Designing an antibody Fv against YutD

The target is the putative antitoxin YutD from Bacillus subtilis.

Target sequence: MILIQNAEFELVHNFKDGFNEEAFKARYSDILNKYDYIVGDWGYGQLRLKGFFDDQNQKATFETKISTLDEYIYEYCNFGCAYFVLKRIRK

Starting heavy (HC) and light (LC) chains, each numbered sequentially: VH: QITLKESGPTLVKPTQTLTLTCTVSGFSLTSHGVNWIRQPPGKALEWLGVIFSSGGTYYNAAFMSRLTITKDNSKNQVVLTMNNMDPVDTATYYCARADLSLGPRLLVYWGQGTLVTVSS VL: DIQMTQSPSSLSASVGDRVTITCKASQDISDDLAWYQQKPGKAPKLLIYDASSRYTGVPDRFSGSGYGTDFTFTISSLQPEDIATYFCQQSYSKTPTFGQGTKLEIK

The two are predicted to dock like this:
């Protein structure tokens, strides 16, 4: 369980130990609070964060639906890239 | 439990189109993609392509001119279509799935495979 | 595409022997290499990922090592049930590629 800015997250995937809590907190911004998932990757040497919604979430666009996660990782996390996936816990 | 199973014809004549179905269980096609791989007798495995959760596809360049992968999420079925079959396409065909915790291109769950013979 | 060259192509060994198989990539693939076991008439079974990590349930006698272009797979003490073909796969690039395999027989 990861806590940041009153948001709670569960780490559901951690490829090549890509999750670093200090790096995540340093890159986190309140714009990310709205998403159901946050995906982080190290594909270009610095941590990159991208938000996704559950497919049924009315805020989801074509590019932010969680059903595009596997394609996103496949396309943009290549060549030894580490990554992680956080799922937001909502109470 | 995650399972994948290939089905379809085992004998195809040259120039005909091969259609194989991969039926999946234990996961949703809206959460994970499915890959197709083949193994000619006595030779190395060859990756053919993947269909992603979104329905997007990516194909091995060597096969992309005659290969199509489609799916029906509600039926848990992924379909491989390969045009203009030739005797060199004789192989065991597999469908397989990655595990995102182990990376996007590592094939963890495999079907049992189906042998397709192409002969006149 | 990244070519994976595996050696030897076949190997005969006795129960209890140490078995070593190598895989060479045509370019640097970091540690993005997996090893599979395939028994006759069966689908491949993942043994090793990230060059050296054992997959769940894989016995300790199976191990892997390497980085970059040169990789080694080892069975520390060969068992009768280890008769199979073993092959590597790179997961580095968008088009995965496989070694030709090493057929292992018990003598």
């Amino acid at each position: 369980m990861i806590l940041i800015q009153n948001a709670e997250f569960e780490l559901v995937h951690n490829f090549k130990d890509g999750f670093n809590e200090e790096a995540f907190k340093a890159r986190y911004s309140d714009i990310l609070n709205k998403y159901d998932y946050i995906v982080g990757d190290w594909g270009y040497g610095q941590l990159r964060l991208k938000g996704f919604f559950d497919d049924q979430n009315q805020k989801a666009t074509f590019e932010t639906k969680i059903s595009t996660l596997d394609e996103y990782i496949y396309e943009y996390c290549n060549f030894g890239c580490a990554y992680f996936v956080l799922k937001r816990i909502r109470k | 439990q995650i399972t994948l199973k290939e089905s379809g014809p085992t004998l195809v004549k040259p120039t005909q189109t091969l259609t194989l179905t991969c039926t999946v269980s234990g996961f949703s096609l809206t959460s994970h993609g499915v890959n197709w791989i083949r193994q000619p007798p006595g030779k190395a495995l060859e990756w053919l392509g993947v269909i992603f959760s979104s329905g997007g596809t990516y194909y091995n360049a060597a096969f992309m001119s005659r290969l199509t992968i489609t799916k029906d999420n509600s039926k848990n079925q992924v379909v491989l279509t390969m045009n203009n079959m030739d005797p060199v396409d004789t192989a065991t065909y597999y469908c397989a799935r990655a595990d995102l915790s182990l990376g996007p291109r590592l094939l963890v769950y495999w079907g049992q495979g189906t042998l397709v013979t192409v002969s006149s | 595409d990244i070519q994976m060259t595996q050696s030897p192509s076949s190997l005969s060994a006795s129960v209890g022997d140490r078995v070593t198989i190598t895989c060479k990539a045509s370019q640097d693939i970091s540690d993005d290499l997996a090893w599979y076991q395939q028994k006759p008439g069966k689908a491949p079974k993942l043994l090793i990922y990230d060059a050296s990590s054992r997959y769940t349930g894989v016995p300790d006698r199976f191990s892997g090592s390497g980085y970059g272009t040169d990789f080694t797979f080892t069975i520390s003490s060969l068992q009768p049930e280890d008769i199979a073909t073993y092959f590597c796969q790179q997961s580095y690039s968008k088009t995965p590629t496989f070694g030709q395999g090493t057929k292992l027989e018990i003598k």

Nothing here is measured: every structure and every effect on binding is a model's prediction.

1. Q: With the starting design as the template, what do HC S101→Y, LC D50→S and LC K94→I do? A: The variant ranks far lower and cannot be placed reliably. The original residues hydrogen-bond to target H13 and form salt bridges with target K16 and E75, respectively. Losing these polar pairings may explain the drop.

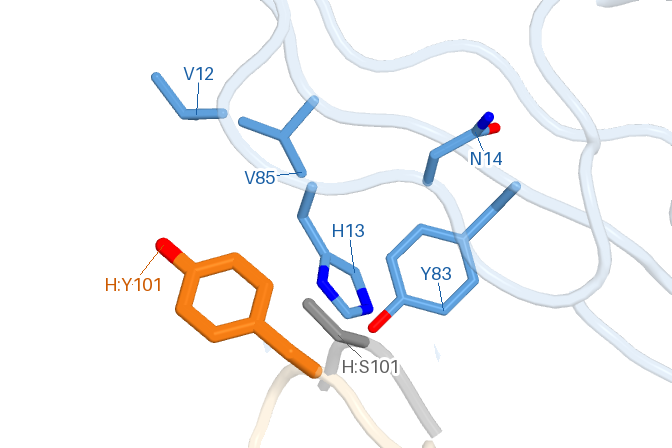
HC S101→Y near target H13 and Y83, with the old side chain gray, the new one orange and target residues blue. Throughout, dashed lines are the polar contacts of just the one model drawn; the description keeps to bonds found in a majority of the models.

2. Q: What about HC F52→K, Y58→D and R105→Y? A: Binding is predicted to be much weaker, with no dependable bound structure. All three original side chains lie against Y74 on a target helix, so dismantling its surroundings is a plausible cause.

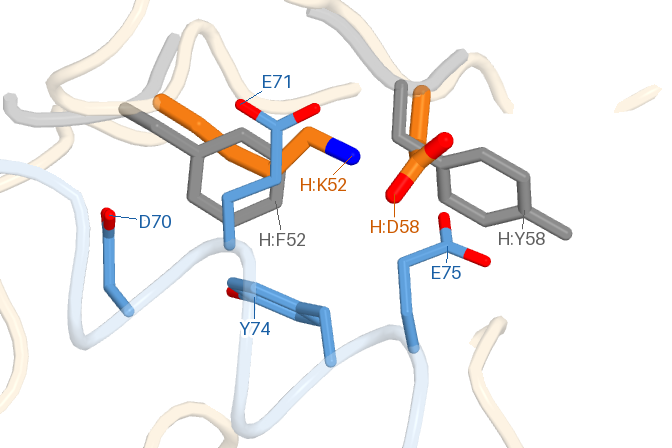
HC F52→K and Y58→D near target D70, E71, Y74 and E75.

3. Q: How do HC G56→T, HC Y58→H and LC D32→N fare? A: The rank is about the same, and the template stays. HC T56 gains a hydrogen bond to target E71, but HC H58 gives up packing on target Y74. LC N32 hydrogen-bonds to target K16 in place of a salt bridge. Gains and losses may cancel.

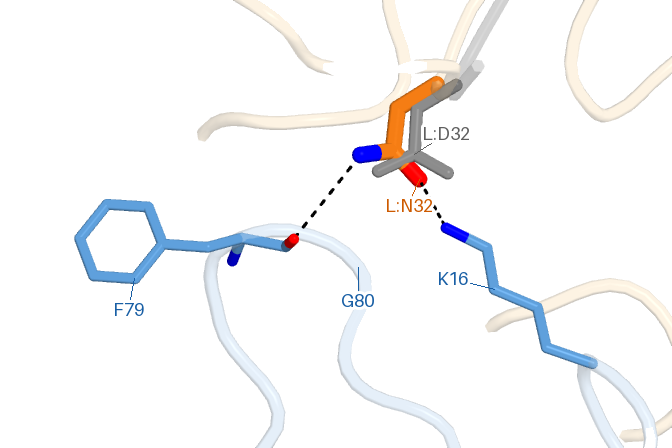
LC D32→N near target K16, F79 and G80.

4. Q: What follows from HC L100→D, S101→N and G103→I in CDR-H3? A: This is expected to be a far weaker binder, and its placement is uncertain. In the template, HC L100 and S101 contact target H13, while HC G103 grazes target F15 and Y83. Added charge or bulk may suit this aromatic patch poorly.

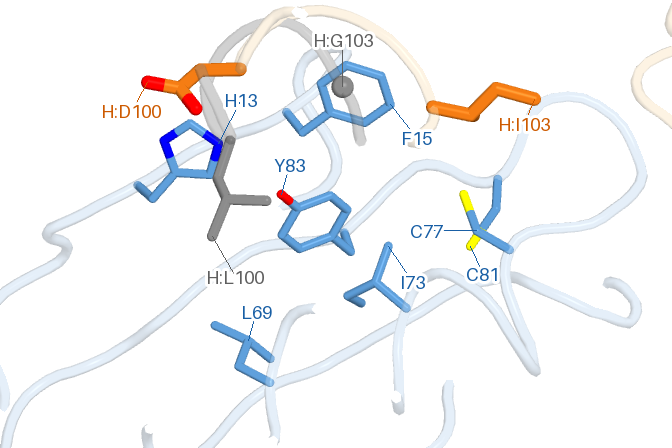
HC L100→D and G103→I near target H13, F15, I73 and Y83.

5. Q: Where do HC S53→R, LC Y92→L and LC K94→Q leave the design? A: It ranks far lower, without a trustworthy binding geometry. The mutations remove a hydroxyl bonded to target D70, a ring against target F79 and a charge paired with target E75. Their separate costs are unknown.

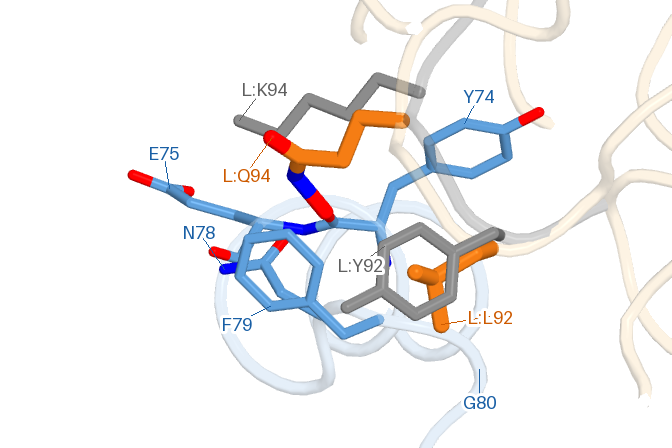
LC K94→Q and Y92→L near target Y74, E75 and F79.

6. Q: What does LC D32→Y in CDR-L1 do alone? A: Predicted binding hardly changes, and the template stays. The salt bridge to target K16 gives way to packing on target F15, K16 and G80. The charge seems dispensable, perhaps because LC D31 and D50 also pair with that lysine.

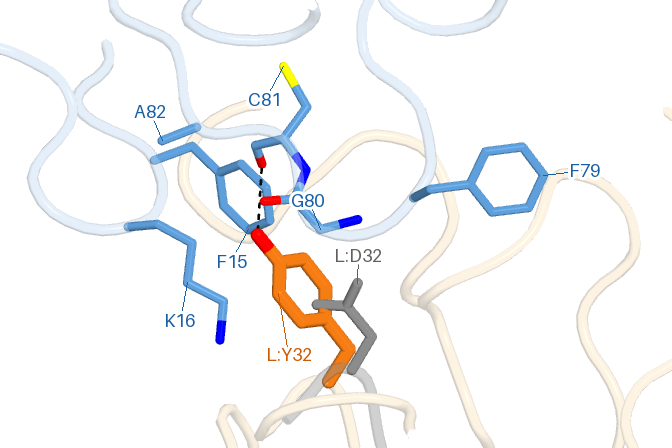
LC D32→Y near target F15, K16 and G80.

7. Q: What does HC S54→Y in CDR-H2 do alone? A: The variant is predicted to bind more tightly and becomes the template. Tyrosine loses serine's hydrogen bond to target E71 but keeps the backbone bond to target S67. Its ring spreads across target F62, K65, S67 and T68, and this broader packing probably accounts for the gain.

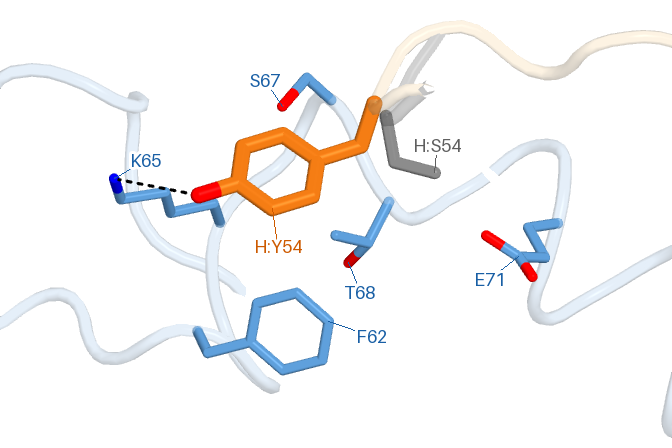
HC S54→Y near target F62, K65, S67 and T68.

8. Q: How do HC H32→N, S53→G and Y58→R fare? A: The design ranks higher, and all three enter the template. HC R58 still rests on target Y74 and adds a salt bridge to target E75. HC G53 holds target D70 through its backbone alone, and HC N32 remains peripheral. The new charge pair may help, but no mutation is isolated.

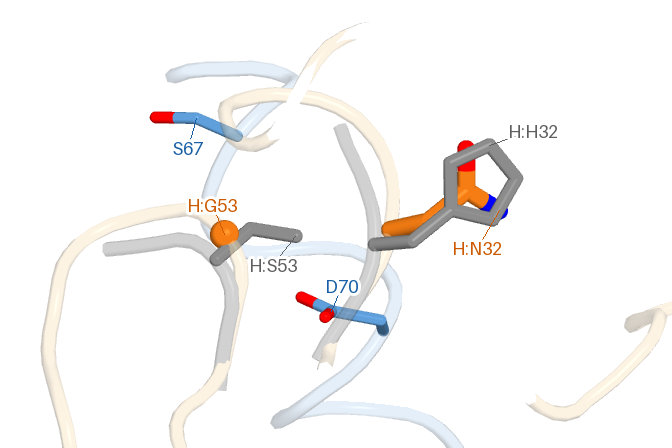
HC S53→G and H32→N near target S67 and D70.

9. Q: What happens with HC Y54→S? A: This reversal is predicted to bind worse, so tyrosine stays. Serine recovers the hydrogen bond to target E71 but no longer packs against target F62 and K65, suggesting that the ring is worth more in this template.

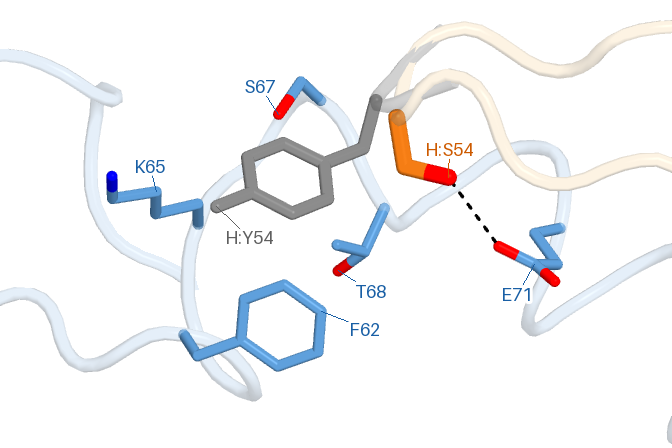
HC Y54→S near target F62, K65 and E71.

10. Q: What comes of HC V34→L, LC D32→S and LC P96→L? A: The variant ranks slightly lower and is set aside. LC S32 loses the salt bridge to target K16. Before and after, HC position 34 has no steady target contact and LC position 96 only brushes target Y74. The cause of the small decline is unclear.

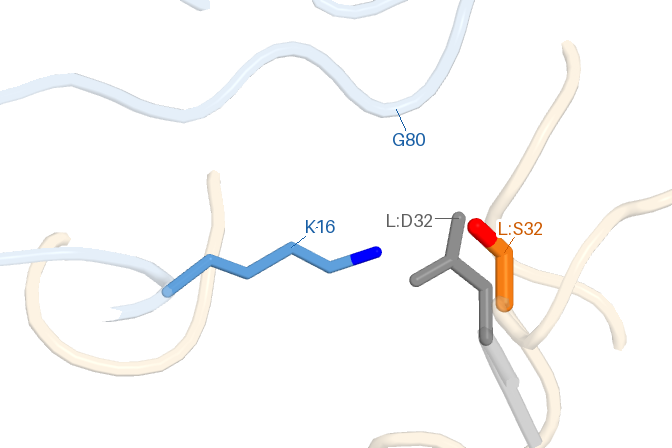
LC D32→S near target K16 and G80.

11. Q: What if HC S31→L accompanies LC D32→S and P96→L? A: The rank is essentially level, leaving the template unchanged. In CDR-H1, HC L31 reaches target I66, where serine had no steady contact. This hydrophobic pairing may offset a small cost from the LC mutations.

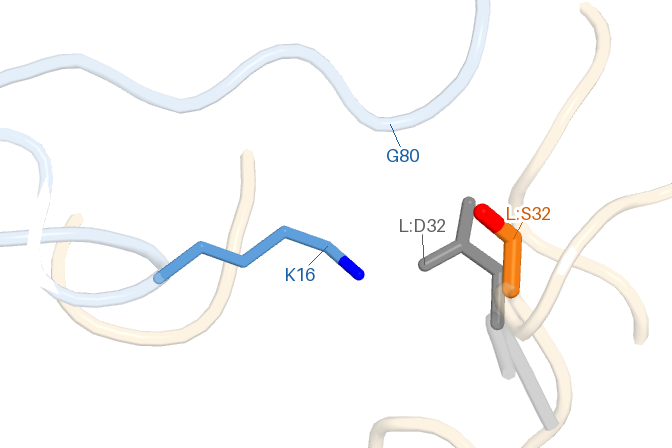
LC D32→S beside target K16 and G80.

12. Q: What is the effect of HC D99→Q, HC S101→I and LC D31→Q? A: The design is predicted to bind far more weakly. HC I101 packs against target H13 instead of hydrogen-bonding to it, HC Q99 loses a marginal contact there, and LC Q31 forfeits a salt bridge to target K16. The lost polar bonds are likely contributors.

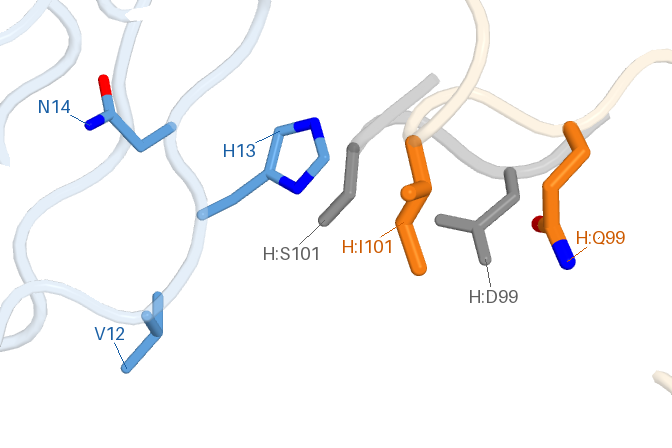
HC S101→I and D99→Q near target V12, H13 and N14.

13. Q: How about HC S101→A, HC R105→G and LC D31→F? A: A much weaker binder is expected, and no reliable complex emerges. The replaced side chains bond to target H13, the backbone of target Y74 and target K16, respectively. None of the new side chains can do so, which may explain the result.

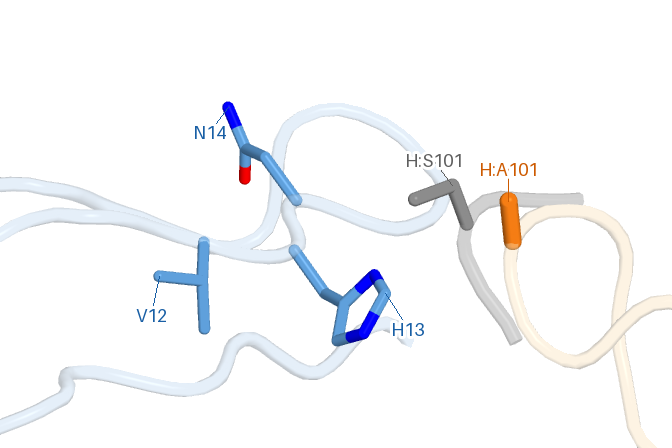
HC S101→A near target V12, H13 and N14.

14. Q: What does HC P104→M in CDR-H3 do? A: It ranks lower, so proline stays. Methionine keeps the packing on target I73 and Y74 but trades target Y83 for D70, while HC S101 loses its backbone bond to target H13. Proline's compact ring probably both fits this hydrophobic site and shapes the loop.

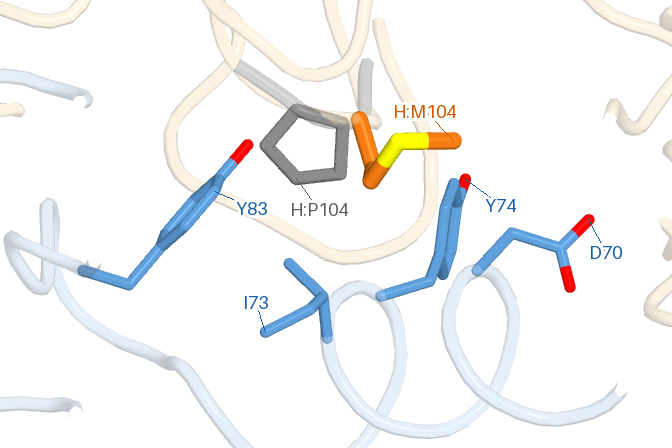
HC P104→M near target D70, I73, Y74 and Y83.

15. Q: What results from HC S31→L, LC D32→S and LC T95→P? A: The variant is predicted to bind better and becomes the template. HC L31 again meets target I66, LC S32 drops its salt bridge, and HC R58 leaves target Y74 to pair with both E71 and E75. Step 11 differs only in carrying LC P96→L instead of T95→P, which points to CDR-L3. LC P95 has no steady target contact, so the adjacent prolines may act through loop shape.

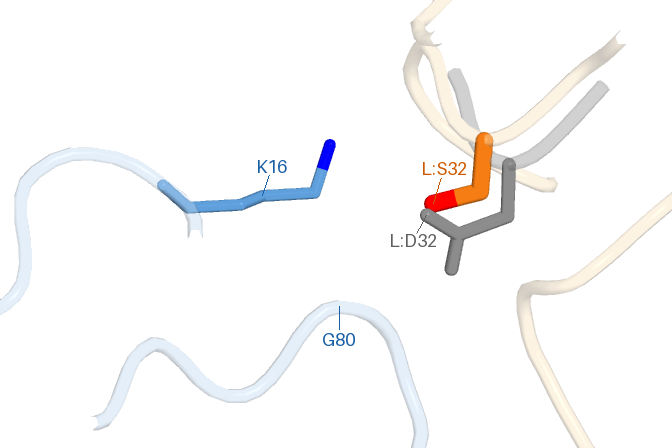
LC D32→S next to target K16 and G80.

16. Q: How do HC Y54→S, HC R58→Y and LC S32→D fare? A: These reversals rank about level with the template, which is kept. HC S54 loses packing on target F62 and K65, HC Y58 swaps salt bridges for packing on target Y74, and LC D32 pairs with target K16 again. Given step 9, the restored contacts may compensate for losing HC Y54.

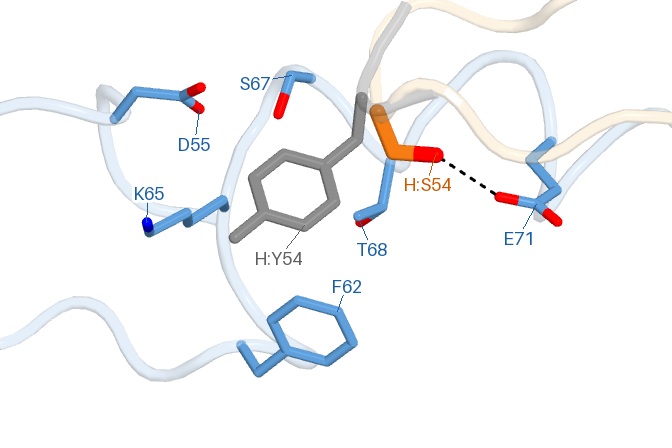
HC Y54→S near target F62, K65, T68 and E71.

17. Q: What do HC G33→N, R58→N and L102→V do? A: Predicted binding is far worse, with no credible placement, and the template stays. The backbone of HC G33 bonds to target D70, so a side chain there may crowd the helix. HC N58 cannot form salt bridges with target E71 and E75, while HC L102 only skims target F15. No single cause is established.

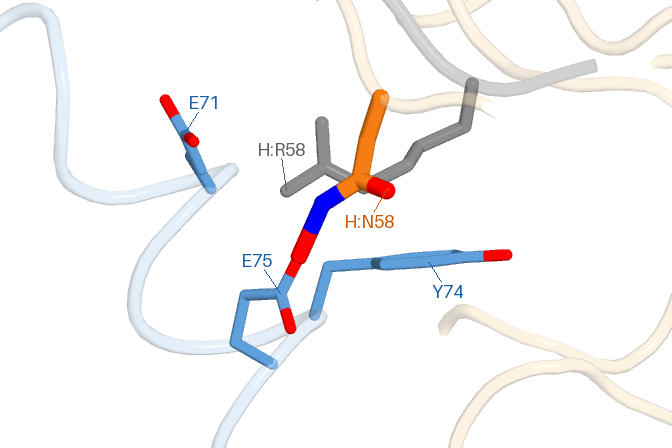
HC R58→N near target E71, Y74 and E75.

The best design comes from step 15 and ranks far higher than the start, with a confidently predicted interface. It carries HC S31→L, H32→N, S53→G, S54→Y and Y58→R, plus LC D32→S and T95→P.

Final sequences: VH: QITLKESGPTLVKPTQTLTLTCTVSGFSLTLNGVNWIRQPPGKALEWLGVIFGYGGTRYNAAFMSRLTITKDNSKNQVVLTMNNMDPVDTATYYCARADLSLGPRLLVYWGQGTLVTVSS VL: DIQMTQSPSSLSASVGDRVTITCKASQDISDSLAWYQQKPGKAPKLLIYDASSRYTGVPDRFSGSGYGTDFTFTISSLQPEDIATYFCQQSYSKPPTFGQGTKLEIK

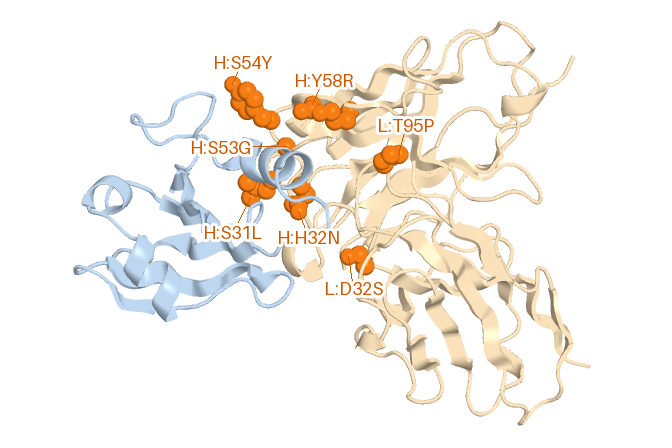
The final complex, with the target pale blue, the binder pale orange and side chains that differ from the start as orange spheres.

Along the target's helical face, the predictions favor tyrosine at HC 54, covering target F62 to T68, and proline at HC 104, against target I73, Y74 and Y83. Single mutations support both. Grouped mutations suggest, less firmly, keeping glycine at HC 33 and a small residue at HC 53 beside target D70, and HC F52 and R105 around target Y74. Leucine at HC 31 suits target I66, and HC R58 and LC K94 complement the acidic helix, although tyrosine also serves at HC 58.

Elsewhere, the predictions favor hydrophobic HC L100 and small, polar HC S101 at target H13, acidic LC D31 and D50 at target K16, aromatic LC Y92 at target F79, and prolines at LC 95 and 96. LC 32 tolerates varied side chains. The changes to avoid are those that strip several polar anchors at once or disrupt the packing around target Y74 and Y83.